Mutational analysis of a minibinder against YceD

The target is the large ribosomal RNA subunit accumulation protein YceD from Methylococcaceae.

Target sequence: MPEHLPDAVDPIAFAEKRGHLVGRLAIGDLDRLAPMVKNPEGHVDLDLQFGKQGRLPLIEGRVAAQLVLECQCCLGPLEWNIDSKVRLGIVESVDAALLLPEDTEALIVEPDVEVLLADIVQDELLLAVPVIPQHDDCHLPGETPAPAEARRNPFASLADLKLKSTSEE

Starting binder sequence: RRRRRELLKRIYRRPMEPELVAIMRFRREVRERLPEDDAREIMAVDLEMMRGKEAAMEEALAQ

Predicted complex (target, then binder):
């Protein structure tokens, strides 16, 4: 029983020995995912089988998480559940990545260079996180633009720097 | 083709992540520190910027 997931693997070598990684990573330790969520408590679950299909080294499995995102309408918590199937072909160039079967995404690696497990997992999760998280029933400002919004006042942060500390009331 | 789109999405999405984090943090500060009317206008502009980044990525991937 591995008590610890490895921080990094040589993905080609690990595929040659048909290695298998099952476990979880703390969301708070994930440097790309943690800043994207409202509550970094909890874990990501992973089950990744390394192997080969013919000569193609590949990773198959799943990555799952129950995230709490920040709704960009109300700035409150938004539950976002991810359960992604993973099928990654391990290739050494963009050109090779373009030749993969349609059901196989690319993990581009350099020979003899280890890859962080956290990077593999975060790539999969972050593709499932929406660019603009929001509840279904929130109204965003852009849905019905005001006729007079031609003012274009995008720099109120400068007003905050200048006037906030001198506010009279 | 379709595979090219998915590969480019993975390649281009990474650089956008810190920009999105910065925008979300800024929006939270604006809501907390500015009067409601000013915060609303600023947050609308920032949201349009987020939508613009999303649209630009989608356009690049459609090639």
């Amino acid at each position: 029983m591995p008590e610890h997931l490895p921080d990094a693997v040589d993905p080609i070598a690990f595929a040659e020995k048909r290695g298998h990684l099952v476990g979880r990573l703390a969301i708070g330790d994930l440097d790309r995912l943690a800043p994207m969520v409202k509550n970094p408590e909890g874990h990501v679950d992973l089950d990744l089988q390394f192997g080969k299909q013919g000569r193609l080294p590949l990773i198959e499995g799943r990555v799952a998480a129950q995230l709490v995102l920040e709704c960009q309408c109300c700035l409150g918590p938004l539950e976002w559940n991810i359960d992604s199937k993973v099928r990654l072909g391990i290739v050494e160039s963009v050109d090779a990545a373009l030749l993969l079967p349609e059901d196989t995404e690319a993990l581009i690696v350099e020979p003899d260079v280890e890859v962080l497990l956290a990077d593999i997992v975060q790539d999969e999760l972050l593709l499932a996180v929406p660019v603009i998280p929001q509840h279904d029933d929130c109204h965003l400002p852009g849905e019905t633009p005001a006729p007079a919004e031609a003012r274009r006042n995008p720099f109120a942060s400068l007003a905050d720097l200048k006037l906030k500390s001198t506010s009279e009331e | 083709r379709r595979r090219r789109r998915e590969l480019l999405k993975r390649i281009y999405r990474r650089p956008m992540e810190p920009e999105l984090v910065a925008i979300m943090r800024f929006r939270r500060e604006v809501r907390e520190r500015l009067p409601e009317d000013d915060a609303r206008e600023i947050m609308a502009v920032d949201l349009e910027m987020m939508r613009g980044k999303e649209a630009a990525m989608e356009e690049a991937l459609a090639q």

Nothing here is measured in a laboratory: every structure and every outcome is a model's prediction.

Step 1 puts glutamate in place of Pro15, lysine in place of Arg27 and glycine in place of Ala56, and scores below the starting design. Arg27, in the binder's first helix, hydrogen-bonds to both the backbone and side chain of target Gln72, whereas the shorter lysine only grazes it. Those lost bonds are a plausible cause, although the other two mutations, which make no steady target contact, may contribute.

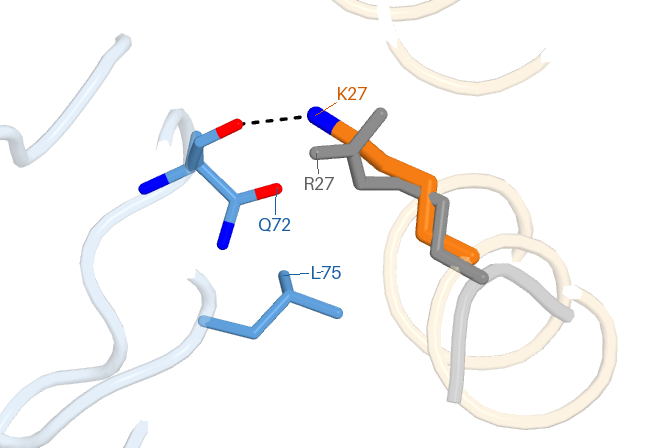
Lysine in place of Arg27 near target Gln72 and Leu75, with the old side chain gray, the new one orange and target residues blue. Only one of the repeated predictions is pictured each time, with dashes for its possible hydrogen bonds; some don't hold up in repeat predictions, and the text doesn't count them.

Step 2 tries lysine in place of Arg14, tyrosine in place of Arg27 and methionine in place of Leu34. The variant underperforms badly in silico, and the model cannot place it reliably. The mutations put at risk both the Gln72 bonds and a salt bridge from Arg14, in the first helix, to target Asp123.

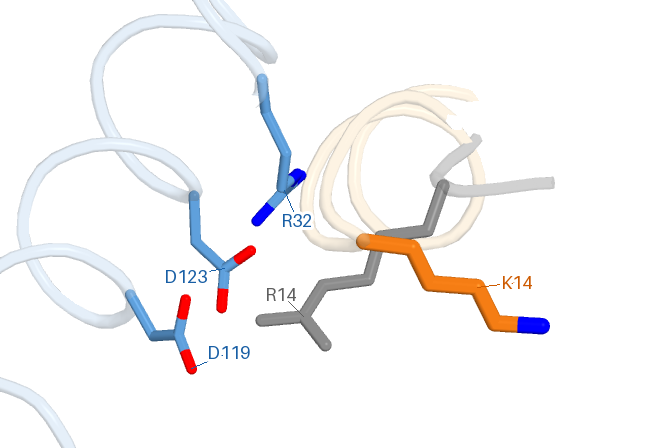
Lysine in place of Arg14, overlaid on the earlier pose, with target Arg32, Asp119 and Asp123.

Step 3 combines leucine in place of Arg4, lysine in place of Leu20 and glycine in place of Arg28, all in the first helix, and is expected to hurt greatly. No dependable pose emerges. In the incumbent, the best design so far, these residues respectively touch target Leu98, rest on target Met36 and Val131, and pair with target Glu70. A charge on a nonpolar patch and a flexible glycine within a helix could both be costly.

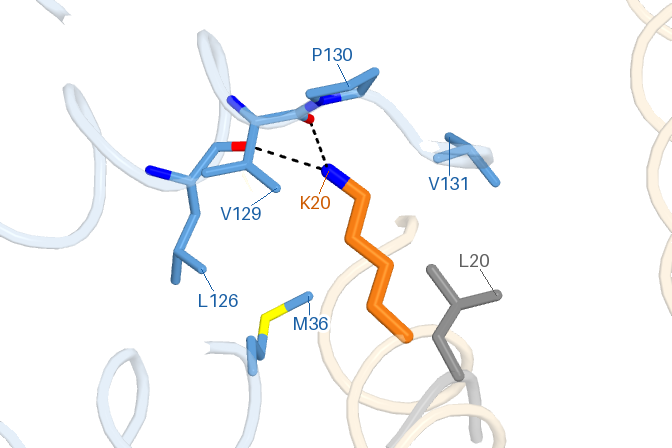
Lysine in place of Leu20, with target Met36, Leu126 and Val131.

With phenylalanine in place of Arg10 and tryptophan in place of both Arg14 and Glu54, step 4 scores far below the incumbent. Its position on the target is uncertain. Aromatic rings cannot reproduce the arginines' salt bridges to target Glu124 and Asp123, and tryptophan may fit poorly where Glu54, in the second helix, meets target Val131.

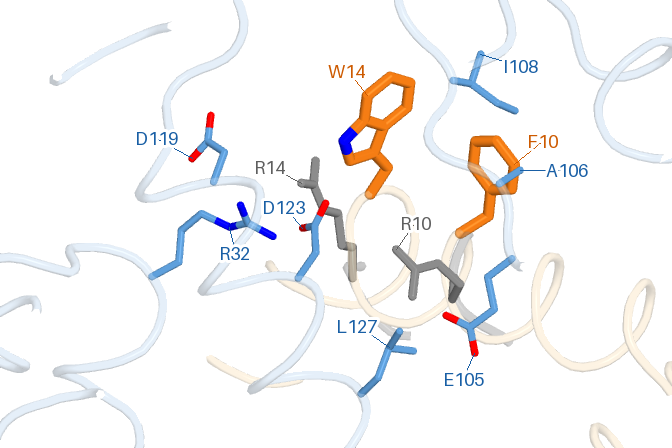
Phenylalanine in place of Arg10 and tryptophan in place of Arg14, with target Arg32, Asp123 and Leu127.

Step 5 pairs glutamate in place of Pro15 with methionine in place of Lys53. This design is more likely to bind, by the model, and becomes the incumbent. Neither position steadily touches the target before or after, so direct contacts do not explain the gain. The pose shifts, with binder Arg51 gaining a salt bridge to target Glu143 and binder Arg31 losing a hydrogen bond to the backbone of target Cys74.

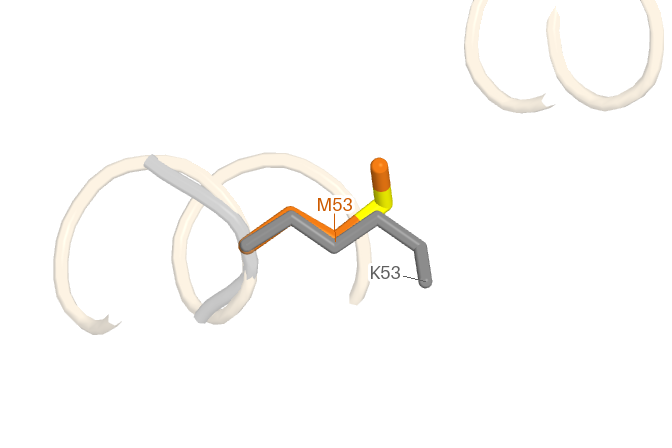
Methionine in place of Lys53, with no target residue close enough to draw.

Step 6 introduces valine in place of Arg10 and methionine in place of Arg13, and strongly underperforms the new incumbent in silico. Valine keeps contact with target Leu127 but gives up the Glu124 salt bridge. Methionine still meets target Val131 but loses arginine's hydrogen bonds to the backbone of target Leu126 and Val129. The binder shifts, and nonpolar contact alone appears insufficient along this stretch of the first helix.

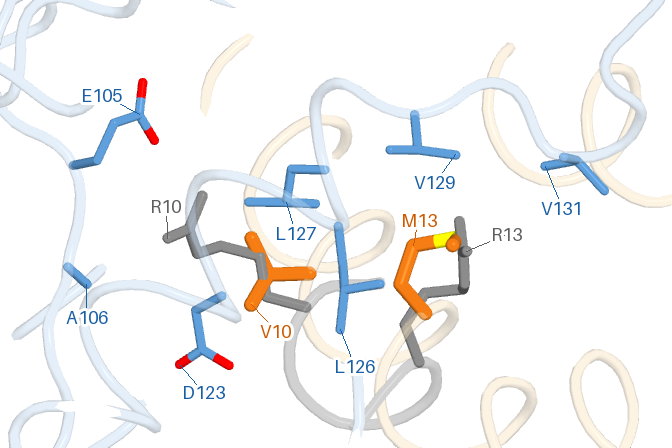
Valine in place of Arg10 and methionine in place of Arg13, with target Leu126, Leu127, Val129 and Val131.

In step 7, isoleucine in place of both Arg14 and Leu34 makes the design much less likely to bind, by the model. Ile14 lies against target Asp123 without pairing with its charge, and in the altered pose binder Glu17 loses its salt bridge to target Arg32. These losses seem to outweigh any relief of repulsion between Arg14 and target Arg32. Binder loop position 34 makes no steady contact either way, but its effect is not isolated.

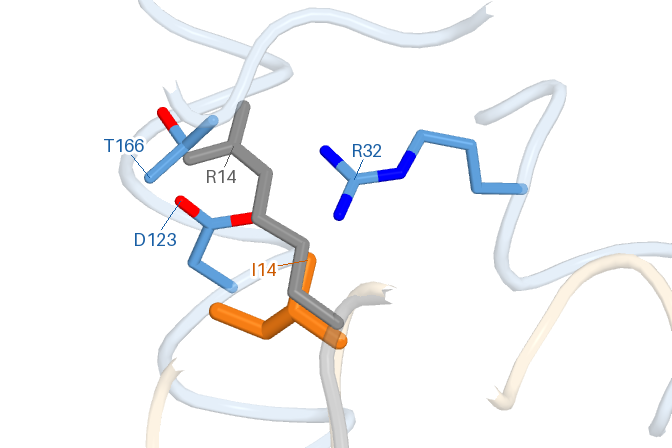
Isoleucine in place of Arg14, with the old binder overlaid on the new pose, beside target Arg32 and Asp123.

Step 8 tests phenylalanine in place of Arg27 alone, and it scores below the incumbent. Both hydrogen bonds to target Gln72 disappear, the ring finds no lasting partner, and binder Met24 also leaves Gln72 as the pose moves. This supports the inference that the site favors arginine's long reach and multiple hydrogen-bond donors.

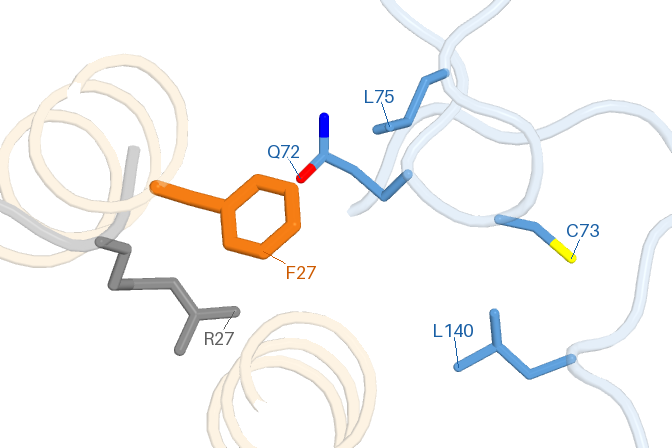
Phenylalanine in place of Arg27, with target Gln72, Cys73, Leu75 and Leu140.

Step 9 brings glutamate in place of Arg14, lysine in place of Ala44 and glycine in place of Met50. Together they are expected to hurt severely, and the model settles on no clear arrangement. Glutamate would face the like charge of target Asp123. In the second helix, glycine removes a side chain that rests on target Gln72 and Ile132, while lysine adds bulk near target Leu140 and Pro141. Any of these could contribute.

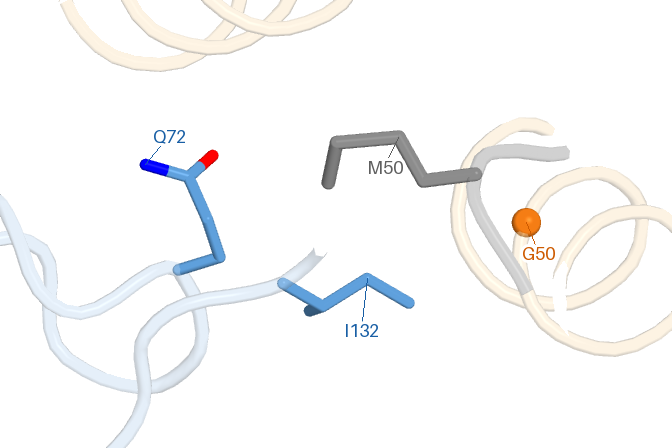
Glycine in place of Met50, overlaid on the earlier pose, with target Gln72 and Ile132.

Step 10 uses leucine in place of Arg4, histidine in place of Glu6 and asparagine in place of the binder's Pro35, and scores far below the incumbent. The contacts do not explain this: Leu4 still touches target Leu98, and His6 trades a like-charge approach to target Glu105 for a hydrogen bond. The pose does move, and losing proline may loosen the loop between the binder's helices.

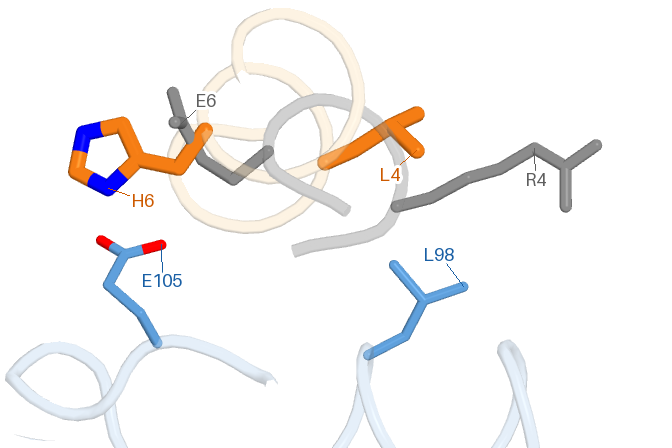
Leucine in place of Arg4 and histidine in place of Glu6, with target Leu98 and Glu105.

Step 11, lysine in place of Arg31, outperforms the incumbent in silico and is carried forward. Late in the first helix, lysine preserves the contact with target Leu75 without arginine's close approach to the positive charge of target Lys38. Reduced repulsion is a plausible reason, and binder Arg3 also gains contact with target Leu100.

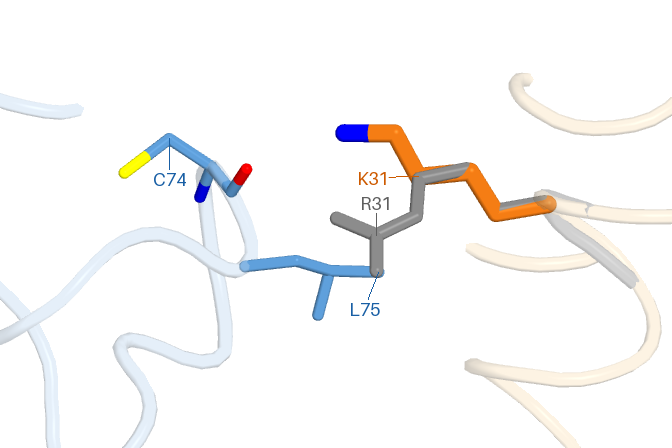
Lysine in place of Arg31, with the old binder overlaid on the new pose, beside target Cys74 and Leu75.

Step 12 tests methionine in place of Arg13 by itself, and the mutation is expected to hurt. Contact with target Leu127 and Val131 survives, but methionine cannot donate hydrogen bonds to the backbone of Leu126 and Val129. Those bonds probably account for arginine's advantage, although binder Arg4 also loses touch with target Leu98. The larger drop in step 6 suggests that Arg10 matters too.

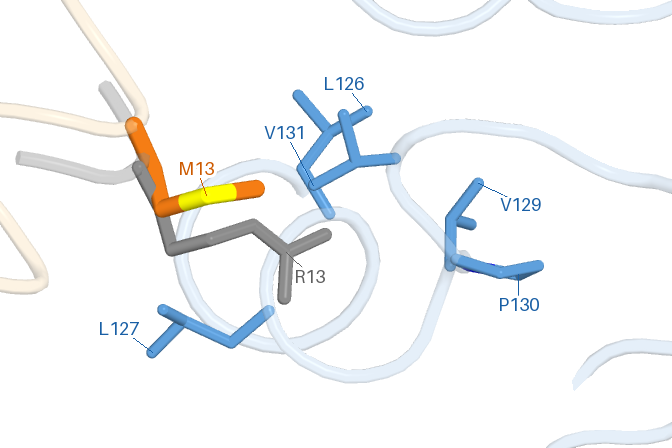
Methionine in place of Arg13, with target Leu126, Leu127, Val129 and Val131.

With isoleucine in place of Arg28, the step 13 design is less likely to bind, by the model. The salt bridge to Glu70, on a target strand, vanishes, and the shorter, uncharged side chain makes no steady contact. As the binder shifts, its Met24 leaves target Gln72 and its Arg27 loses the bond to that residue's backbone. Arg28 may therefore help hold its neighbors in position.

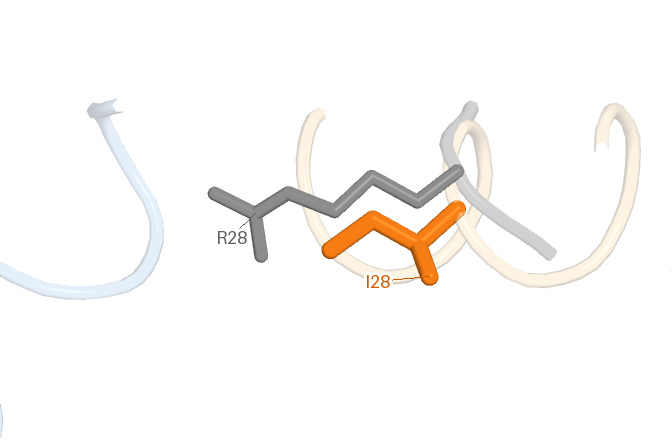
Isoleucine in place of Arg28, with the old binder overlaid on the new pose and no target residue near enough to draw.

Step 14 puts lysine in place of Arg4, tryptophan in place of Met16 and arginine in place of Glu19, and underperforms by a wide margin in silico. Lys4 retains target Leu98, while positions 16 and 19 lose only glancing contacts, with target Val131 and target Lys162 to Lys164 respectively. Binder Arg3 and Arg28 also lose some packing, but these modest changes do not clearly explain so large a drop.

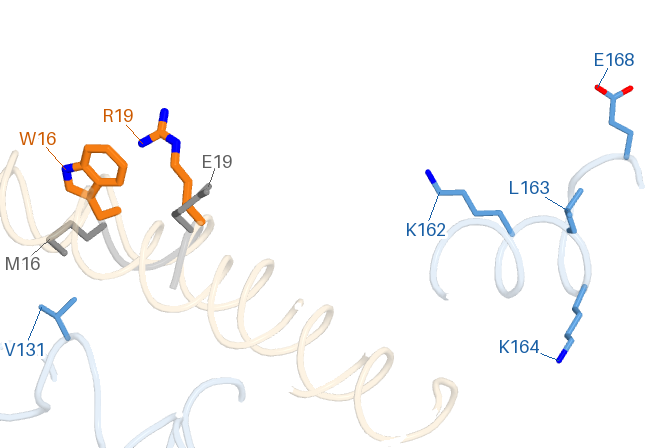
Tryptophan in place of Met16 and arginine in place of Glu19, with target Val131, Lys162, Leu163 and Lys164.

Step 15 combines isoleucine in place of Arg13, tyrosine in place of Glu17 and threonine in place of Met24, and scores far below the incumbent. In a shifted pose, Ile13 touches target Leu126 but makes no hydrogen bonds to the target backbone, and Thr24 loses contact with target Gln72. Tyr17 bonds to the backbone of target Asp31 and leans on target Arg32, giving up the salt bridge. The new contacts apparently fail to offset the combined losses.

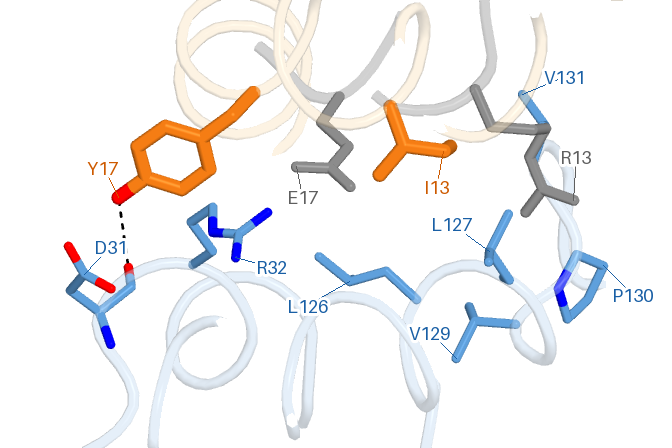
Isoleucine in place of Arg13 and tyrosine in place of Glu17, with target Asp31, Arg32, Leu126 and Val129.

Step 16 alters the second helix, with glutamate in place of Arg40, alanine in place of Glu41 and leucine in place of Asp46. The set is expected to help and is kept. Position 40 lets go of target Pro141, and position 46 makes no steady contact before or after. Where Glu41 only brushed target Ala146, Ala41 sits against target Pro154 in a shifted pose. A small nonpolar side chain may suit that ring, but no single mutation can take the credit.

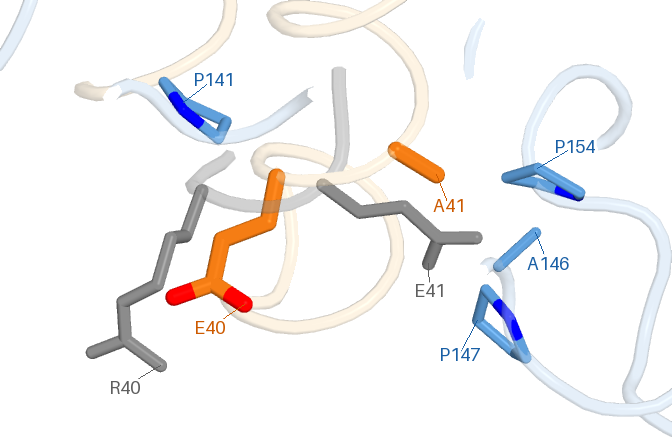
Glutamate in place of Arg40 and alanine in place of Glu41, with target Pro141, Ala146 and Pro154.

The best design overall carries Glu15, Lys31, Glu40, Ala41, Leu46 and Met53. It scores far above the start, and its interface is predicted with confidence.

Final binder sequence: RRRRRELLKRIYRREMEPELVAIMRFRREVKERLPEDDAEAIMAVLLEMMRGMEAAMEEALAQ

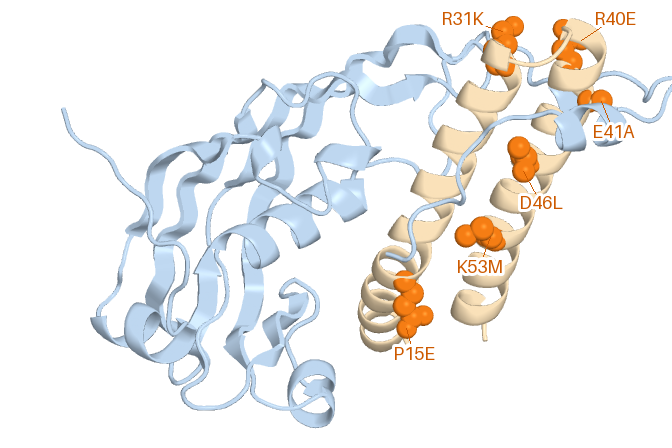
The final complex, with the target pale blue, the binder pale orange and side chains that differ from the start as orange spheres.

Against this target, the predictions favor a first helix with long, charged side chains at specific sites. Single mutations give the clearest support to binder Arg13 for bonding to the backbone of target Leu126 and Val129, Arg27 for bonding to target Gln72, and Arg28 for pairing with target Glu70. They also favor lysine over arginine at binder position 31, beside target Leu75. Combined mutations suggest keeping the salt bridges from binder Arg10, Arg14 and Glu17 to target Glu124, Asp123 and Arg32, respectively.

Nonpolar contacts complete the modelled interface, though none is tested alone. Binder Leu20 meets target Val131, binder Met50 meets target Ile132, and binder Ala41, Ile42 and Val45 cover target Pro154 and Phe155. The predictions disfavor trading the bonding arginines for aliphatic or aromatic residues, even where packing survives. More tentatively, they argue against a charge at binder position 20, glycine at helical contact sites and removal of the binder's loop proline.